# Shaping an antibody against a DUF1627 domain-containing protein

A tryptophan on one of the target's helices marked the middle of this binding site, its broad ring available for an antibody to lean against. The target was a DUF1627 domain-containing protein, and the sequence used may represent just one domain of it. The binder was an antibody Fv, made of heavy and light variable domains. Every structure and outcome here came from prediction rather than measurement, so the effects on binding are plausible estimates at best.

Target sequence: MNAVLTELNKLGKASAESISKGLNIDLNDVIDTLWKLKNQGVVTVKNGIWQAVAREVDKKPNIASVQPVQPVQPVQPVQHNIIGDLLRKSRKEARRAGRKQKRWEGACKALQELNKYRDLINELSE

Starting antibody: VH: QVQLQQSGAELMKPGASVKISCKSTGYSFTGSWVEWIKQRPGHGLEWIGEILPGKGQTNYNEKFKGKATFTADTSSNTAYMQLSSLTFEDSAVYYCARSNPELSPPGSAYWGQGTSVTVSS VL: DIVMTQSPSSLSASLGGRVTITCKASQDVILLVGWYQHRPGKGPRLLIHYSSRLAPGIPSRFSGGGSGRDYSFNISNLEPEDIATYYCLQFFSPQTFGGGTKLEIK

Predicted structure:
């Protein structure tokens, strides 16, 4: 039972101060309660004025947000293609190896350039 | 520990659209709002709006209605902001942020690292 | 929208010193003010919430106060890591920030 939400529904729109005064409840407790209700999606606030969220006419949660524009999450319900899984994993490892090879090739080229100036480098470390 | 990881920098042309991601780890994705904040050089910080993941509720700063669109994917713990019809004024660093539910009243305690969007011809 | 007028826009102070930053809200925000530190290249960090409550892990040399429309933020025993821009924020929707205060330490 939430007296703050009940009072807000009765008033329609209200400041936290109005709710506190109307219920004779400490303002800090009203503010704490309102923020918890906001995190549950049951109230909103605009410029210090609180109101209850109208009940969603469409109970489909965030239909626009959950539209399966993501092709693919776990639509793999039943058939387990072991070879397909192994192929996917092997391609991932091949890409990782290729990136590592490029990094080592870069290091080799840099060291080759430094080796051209070995006399100067040795003189600096003196 | 709670971490918000944002997608990388974007270089865009005027008129294009861009989608920035904000992945949450170490924290309940559906338990609080994801806030979006814009920082232009010389203009400080602006609140763009917020989305409550799971329920999909949004609150937009009126200034950004039509510019920003929020979505969230609870299966990947990722919130998104799409910026449409990009102009030079959209060049900024964009942050996501989330409150710590242990704070009462809350404050946005967890921030992403920022995503730089540069709009240039 | 609630306007947060932050003063000053910049500060210069000595190590070990103390600085005060203020924000005035265009209407009563009933202590729903936070203070944030923003160092270049990093995301903002919450220092103070609900006008005067220290966020977890934040040293007590940071403090805040005020009520109604008038809020203040203090840093004592200034350290080099305090070089940053500081913002107040009010938490009603739409949330609004103060203009920021750039702190330099000489």

Residues are numbered sequentially along each chain, not by an antibody scheme. Antibody residues are labelled heavy or light, and CDR-H1 to H3 and CDR-L1 to L3 are their binding loops.

In the starting model, heavy Pro106 and light Phe91 both rested on that tryptophan, target Trp35. At the end of the same helix, heavy Trp33, Glu50 and Leu52 gathered around target Lys38 and Asn39, with Glu50 forming a salt bridge to the lysine. On the other side, light Phe92 and Ser93 met a strand and turn running from target Val45 to Gly48.

A script chose each substitution and applied it to the current lead, meaning the best design up to that point. Each mutant was judged against that lead.

## Light P94H

Histidine in place of light Pro94 ranked worse than the starting design and was dropped. The CDR-L3 proline had only grazed target Asn47, and the histidine made no lasting contact. Its neighbours changed more: light Ser93 gained packing and a hydrogen bond with Asn47, but light Ile2 lost its contact with that residue, light Phe92 left target Val45, and light Tyr50 left target Ile31. Proline restricts the backbone, so it may have been holding the loop in a useful shape.

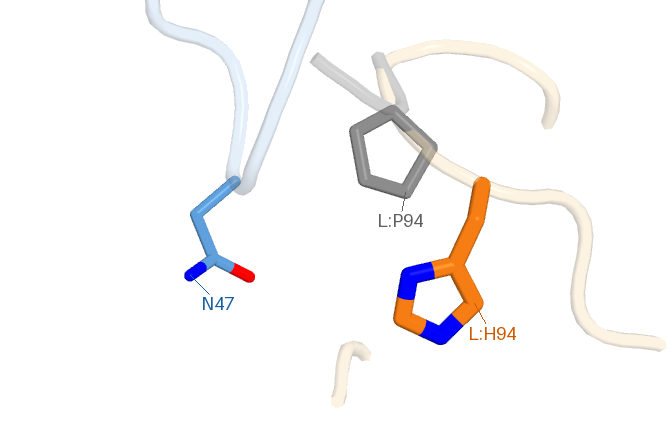
Light P94H near target Asn47, with the old side chain in gray, the new one in orange and target residues in blue. Each close-up shows one of several predicted models, with close polar atoms joined by dashes; the description keeps to bonds found in a majority of the models.

## Heavy S32D

The heavy S32D mutant scored far below the current lead. Ser32, in CDR-H1, had brushed target Asn39, and with aspartate there the antibody could not be placed reliably. So light a contact hardly explains the drop. Possibly a charged carboxylate, which is costly to remove from water, fitted poorly next to heavy Trp33.

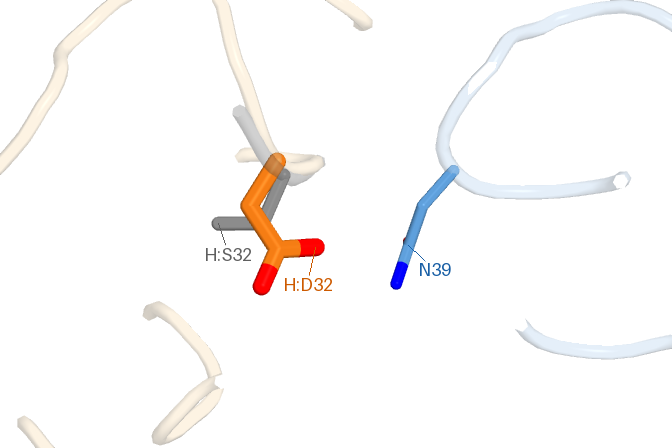
Heavy S32D beside target Asn39, with the mutant laid onto the earlier design's pose.

## Heavy P105L

Exchanging heavy Pro105 for leucine was expected to hurt binding. This CDR-H3 proline had lain against target Ile31, whereas the mutant's binding arrangement was uncertain. Leucine is also hydrophobic, so a nonpolar side chain alone was apparently not enough. The compact ring, or the stiffness of consecutive prolines at heavy 105 and 106, may have been what suited this helix face.

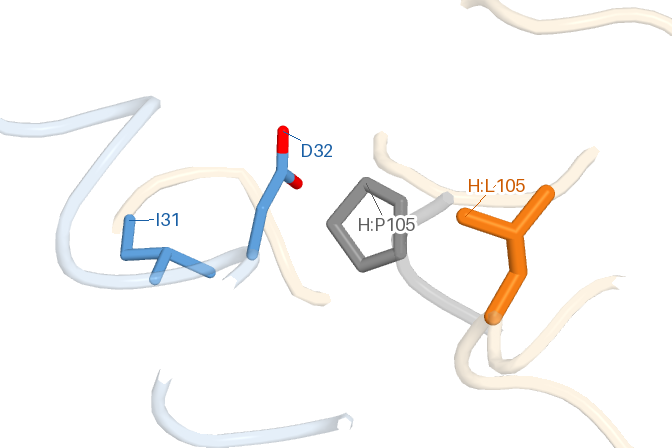
Heavy P105L with target Ile31 and Asp32.

## Heavy L52Q

With glutamine at heavy position 52, the design ranked far lower. Leu52, in CDR-H2, had pressed against target Asn39, and the mutant yielded no dependable model of the complex. Glutamine might seem a natural partner for asparagine, but two amides hydrogen-bond well only when properly aligned. The result suggested that a nonpolar surface served this spot better. The starting design remained the current lead.

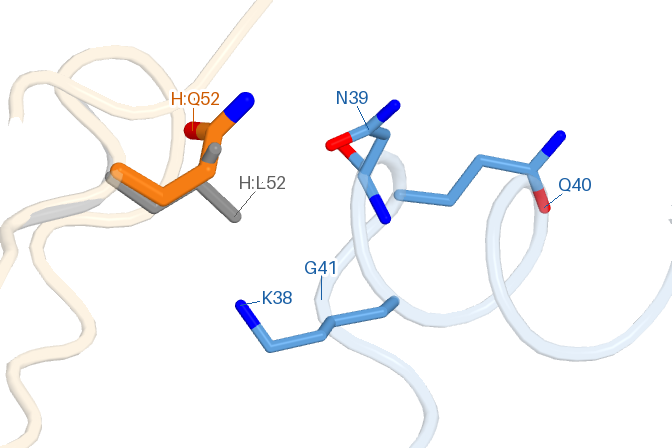
Heavy L52Q laid onto the earlier design's pose, with target Lys38, Asn39, Gln40 and Gly41.

## Light F91I

The light F91I mutant was expected to be a stronger binder, and it became the current lead. Like the phenylalanine before it, this CDR-L3 isoleucine sat against target Trp35. The antibody shifted on the target, and the backbone of light Ile2, a framework residue, gained a hydrogen bond to target Asn47. The tryptophan evidently did not need an aromatic partner here. A smaller, branched side chain may have let the surfaces settle together more comfortably.

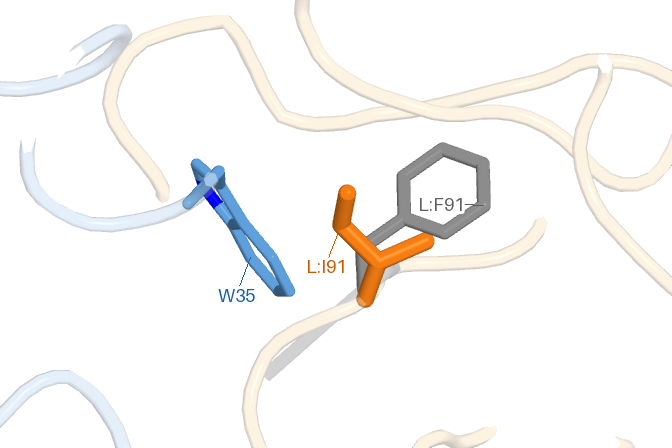
Light F91I against target Trp35, with the old binder laid onto the new pose.

## Light F92Y

Tyrosine at light position 92 left the ranking about unchanged, and it was not kept. It preserved the phenylalanine's contacts with target Val45, Asn47 and Gly48, and its hydroxyl-bearing ring also reached target Trp50. As the pose moved, light Ile30 met target Leu27 and light Leu32 met target Trp35, while the hydrogen bond from light Ile2 disappeared. Touching more of the target brought no net predicted benefit.

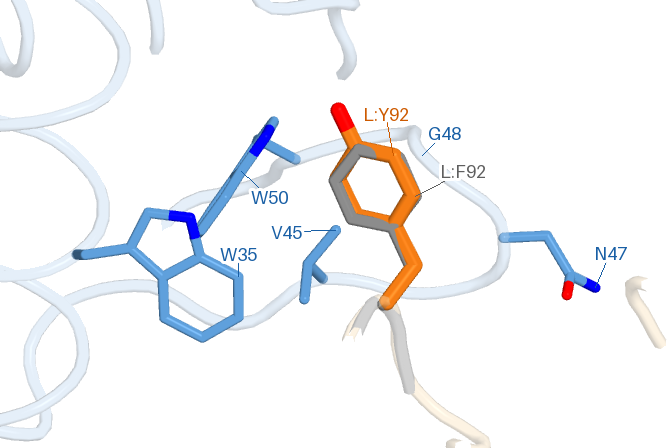
Light F92Y among target Trp35, Val45, Asn47, Gly48 and Trp50, with the old binder laid onto the new pose.

## Light V29I

Lengthening light Val29 to isoleucine ranked higher, so the current lead now carried light F91I+V29I. Neither side chain at this CDR-L1 position made a persistent contact with the target. The pose shifted and the light Ile2 hydrogen bond to target Asn47 was lost, so the contacts did not explain the gain. The extra methylene may have filled space within the antibody and adjusted the loop presenting light Ile30 to target Glu17 and Ile31.

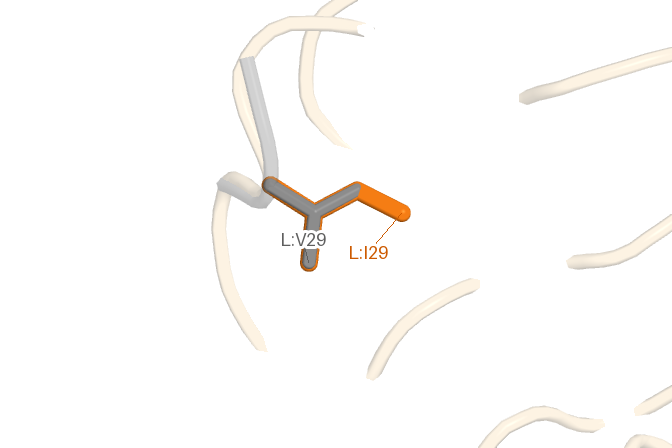
Light V29I, with the old binder laid onto the new pose and no target residue close enough to be drawn.

## Heavy S104P

Proline at heavy position 104 ranked far worse than the current lead. The CDR-H3 serine had hydrogen-bonded to target Asp32; the proline merely lay against that residue, and the antibody moved. The substitution put a nonpolar ring beside a carboxylate, removed a backbone NH and created a run of three prolines. Any of these could have mattered, and this mutant alone could not separate them.

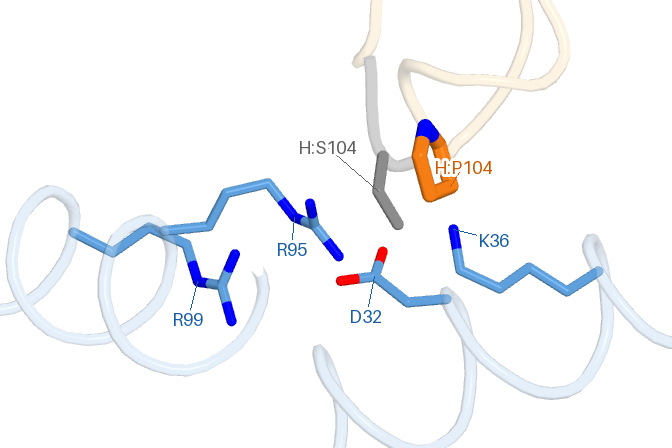
Heavy S104P with target Asp32, Lys36, Arg95 and Arg99.

## Light F92Y alongside Ile29

On the lead containing light Ile29, the light F92Y substitution scored below its parent. Tyrosine again kept the contacts with target Val45, Asn47 and Gly48 and added Trp50, so the contacts offered no clear reason for the decline. Perhaps the adjusted pose accommodated the hydroxyl less well. A substitution that was neutral in one background had become unfavorable in a nearly identical one.

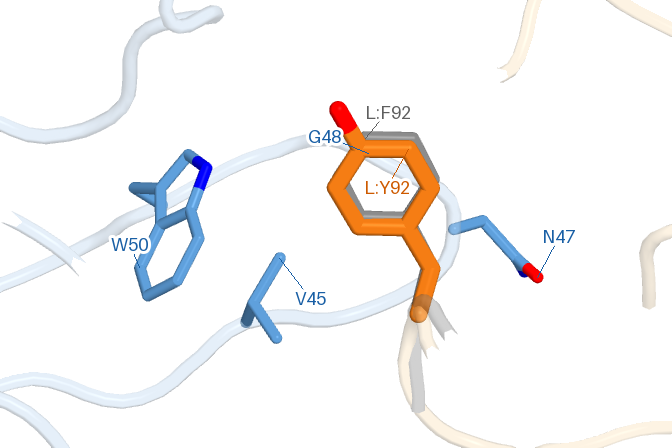
Light F92Y with target Val45, Asn47, Gly48 and Trp50.

## Heavy W33E

The heavy W33E mutant was expected to be a much weaker binder. Trp33, in CDR-H1, had covered target Lys38 and Asn39 while hydrogen-bonding to the lysine's backbone. With glutamate, no trustworthy placement emerged. An acid near a lysine can look attractive, but heavy Glu50 already supplied that pairing. Glutamate probably could replace neither the indole's broad surface nor its hydrogen-bond donor.

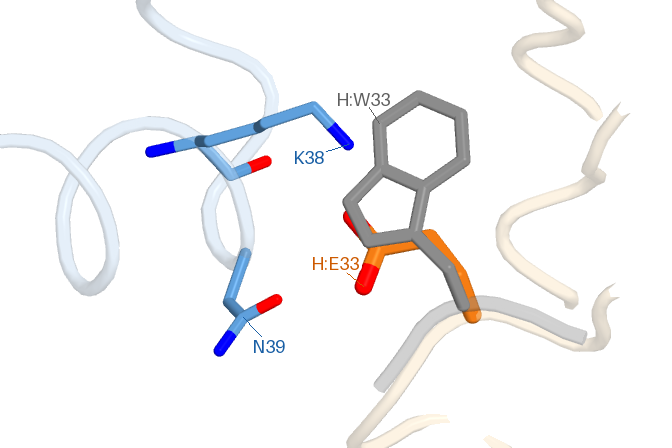
Heavy W33E laid onto the earlier design's pose, with target Lys38 and Asn39.

## Light F92I

Isoleucine at light position 92 scored far below the current lead. It still touched target Asn47 and Gly48 but, unlike phenylalanine, no longer reached Val45. The pose shifted, and light Ile2 lost its contact with target Asn47. The same exchange that was favored at light 91 thus failed next door, probably because spanning this strand and turn required a long, flat ring.

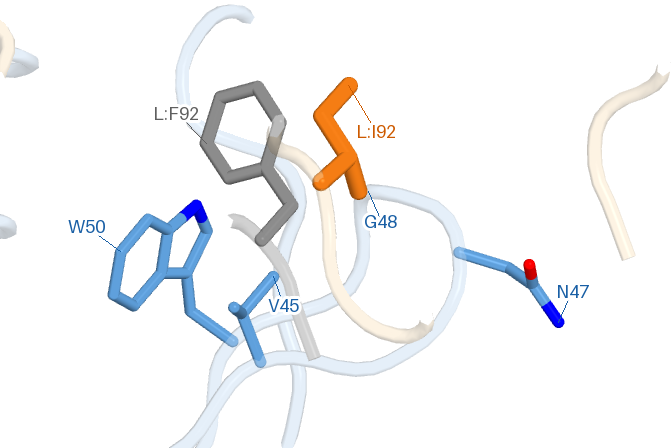
Light F92I with target Val45, Asn47, Gly48 and Trp50.

## Heavy G31N

Asparagine in place of heavy Gly31 ranked about level with the current lead and was not adopted. Both residues only skimmed target Asn39. This edge of CDR-H1 seemed to have room for a small polar side chain but nothing for it to grip.

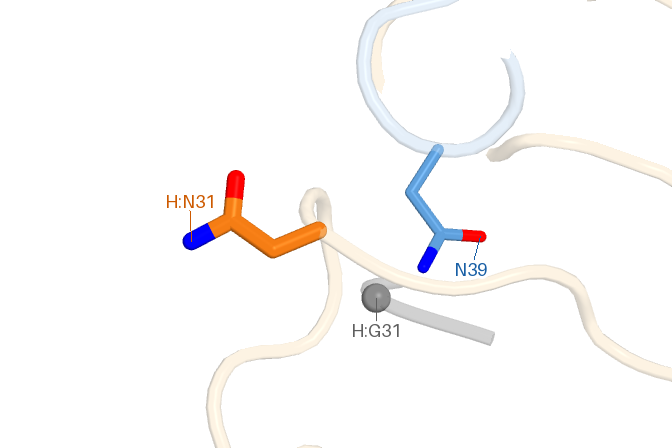
Heavy G31N near target Asn39.

## Heavy S104R

The heavy S104R mutant ranked neither better nor worse to any real degree, and serine stayed. The hydrogen bond to target Asp32 vanished, and the arginine's positive charge ended up near target Lys36 without forming a salt bridge to the aspartate. That hydrogen bond therefore seemed dispensable. The damage from proline at this position more likely came from its rigid ring or its effect on the backbone.

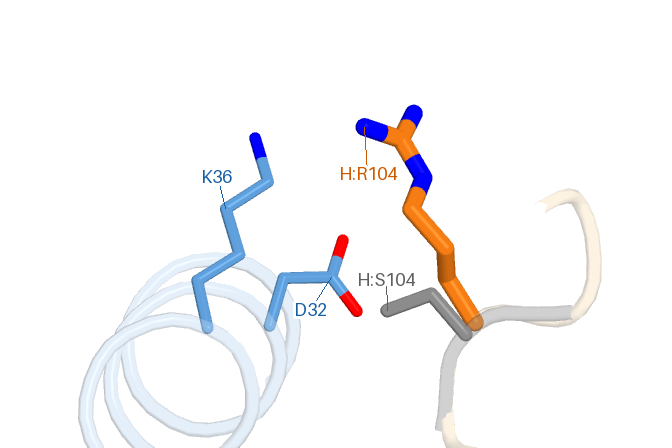
Heavy S104R with target Asp32 and Lys36, with the old binder laid onto the new pose.

## Heavy E102D

Shortening heavy Glu102 to aspartate made little difference to the ranking, and the current lead stood. The CDR-H3 glutamate had no stable target contact. In a shifted pose, the aspartate came just within reach of target Arg88 and Arg95, outside the main site. The charges were complementary, but the encounter was presumably too glancing to help.

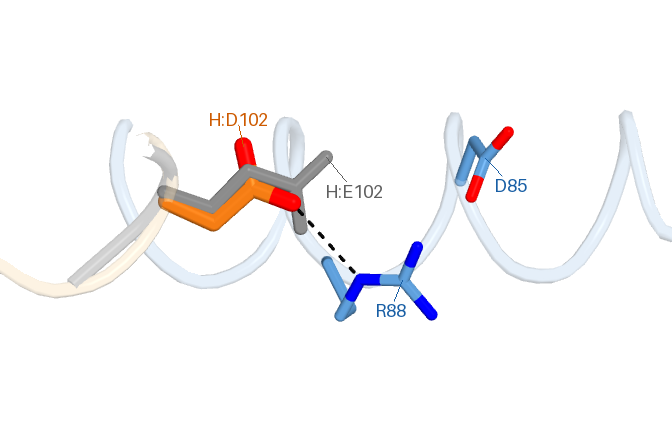
Heavy E102D with target Asp85 and Arg88, with the old binder laid onto the new pose.

## The final design

The best design overall was light F91I+V29I, with the heavy chain unchanged. It ranked far higher than the start, although its interface was predicted with only moderate confidence.

Final antibody: VH: QVQLQQSGAELMKPGASVKISCKSTGYSFTGSWVEWIKQRPGHGLEWIGEILPGKGQTNYNEKFKGKATFTADTSSNTAYMQLSSLTFEDSAVYYCARSNPELSPPGSAYWGQGTSVTVSS VL: DIVMTQSPSSLSASLGGRVTITCKASQDIILLVGWYQHRPGKGPRLLIHYSSRLAPGIPSRFSGGGSGRDYSFNISNLEPEDIATYYCLQIFSPQTFGGGTKLEIK

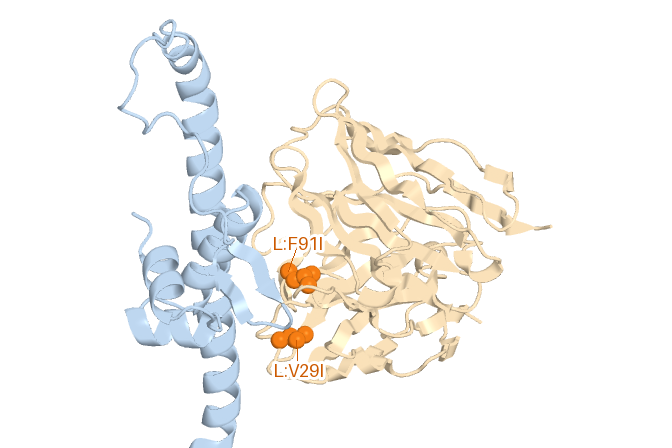
The whole final complex, with the target in pale blue, the antibody in pale orange and the side chains that differ from the start as orange spheres.

## What this target wants from a binder

The predictions favored nonpolar packing along the target helix. Target Trp35 was met by heavy Pro106 and light position 91, where isoleucine outranked phenylalanine. At target Ile31, the compact heavy Pro105 was preferred to leucine.

Around target Lys38 and Asn39, they favored the large, hydrogen-bonding ring of heavy Trp33 and the nonpolar heavy Leu52. The heavy Glu50 salt bridge and the hydrogen bonds from heavy Gln57, light Gln27, light Tyr50 and light Ser93 persisted, though those positions were never varied.

The stretch from target Val45 to Gly48 was best served by an aromatic ring at light 92, with phenylalanine the safest choice. Light Ile29 and Pro94 were also favored, probably for shaping their loops.

The changes to avoid, by these predictions, were acids at heavy 32 or 33, glutamine at heavy 52, proline at heavy 104 and isoleucine at light 92. Extra contacts at the margins earned nothing, and the predicted gains came from modest changes in hydrophobic shape.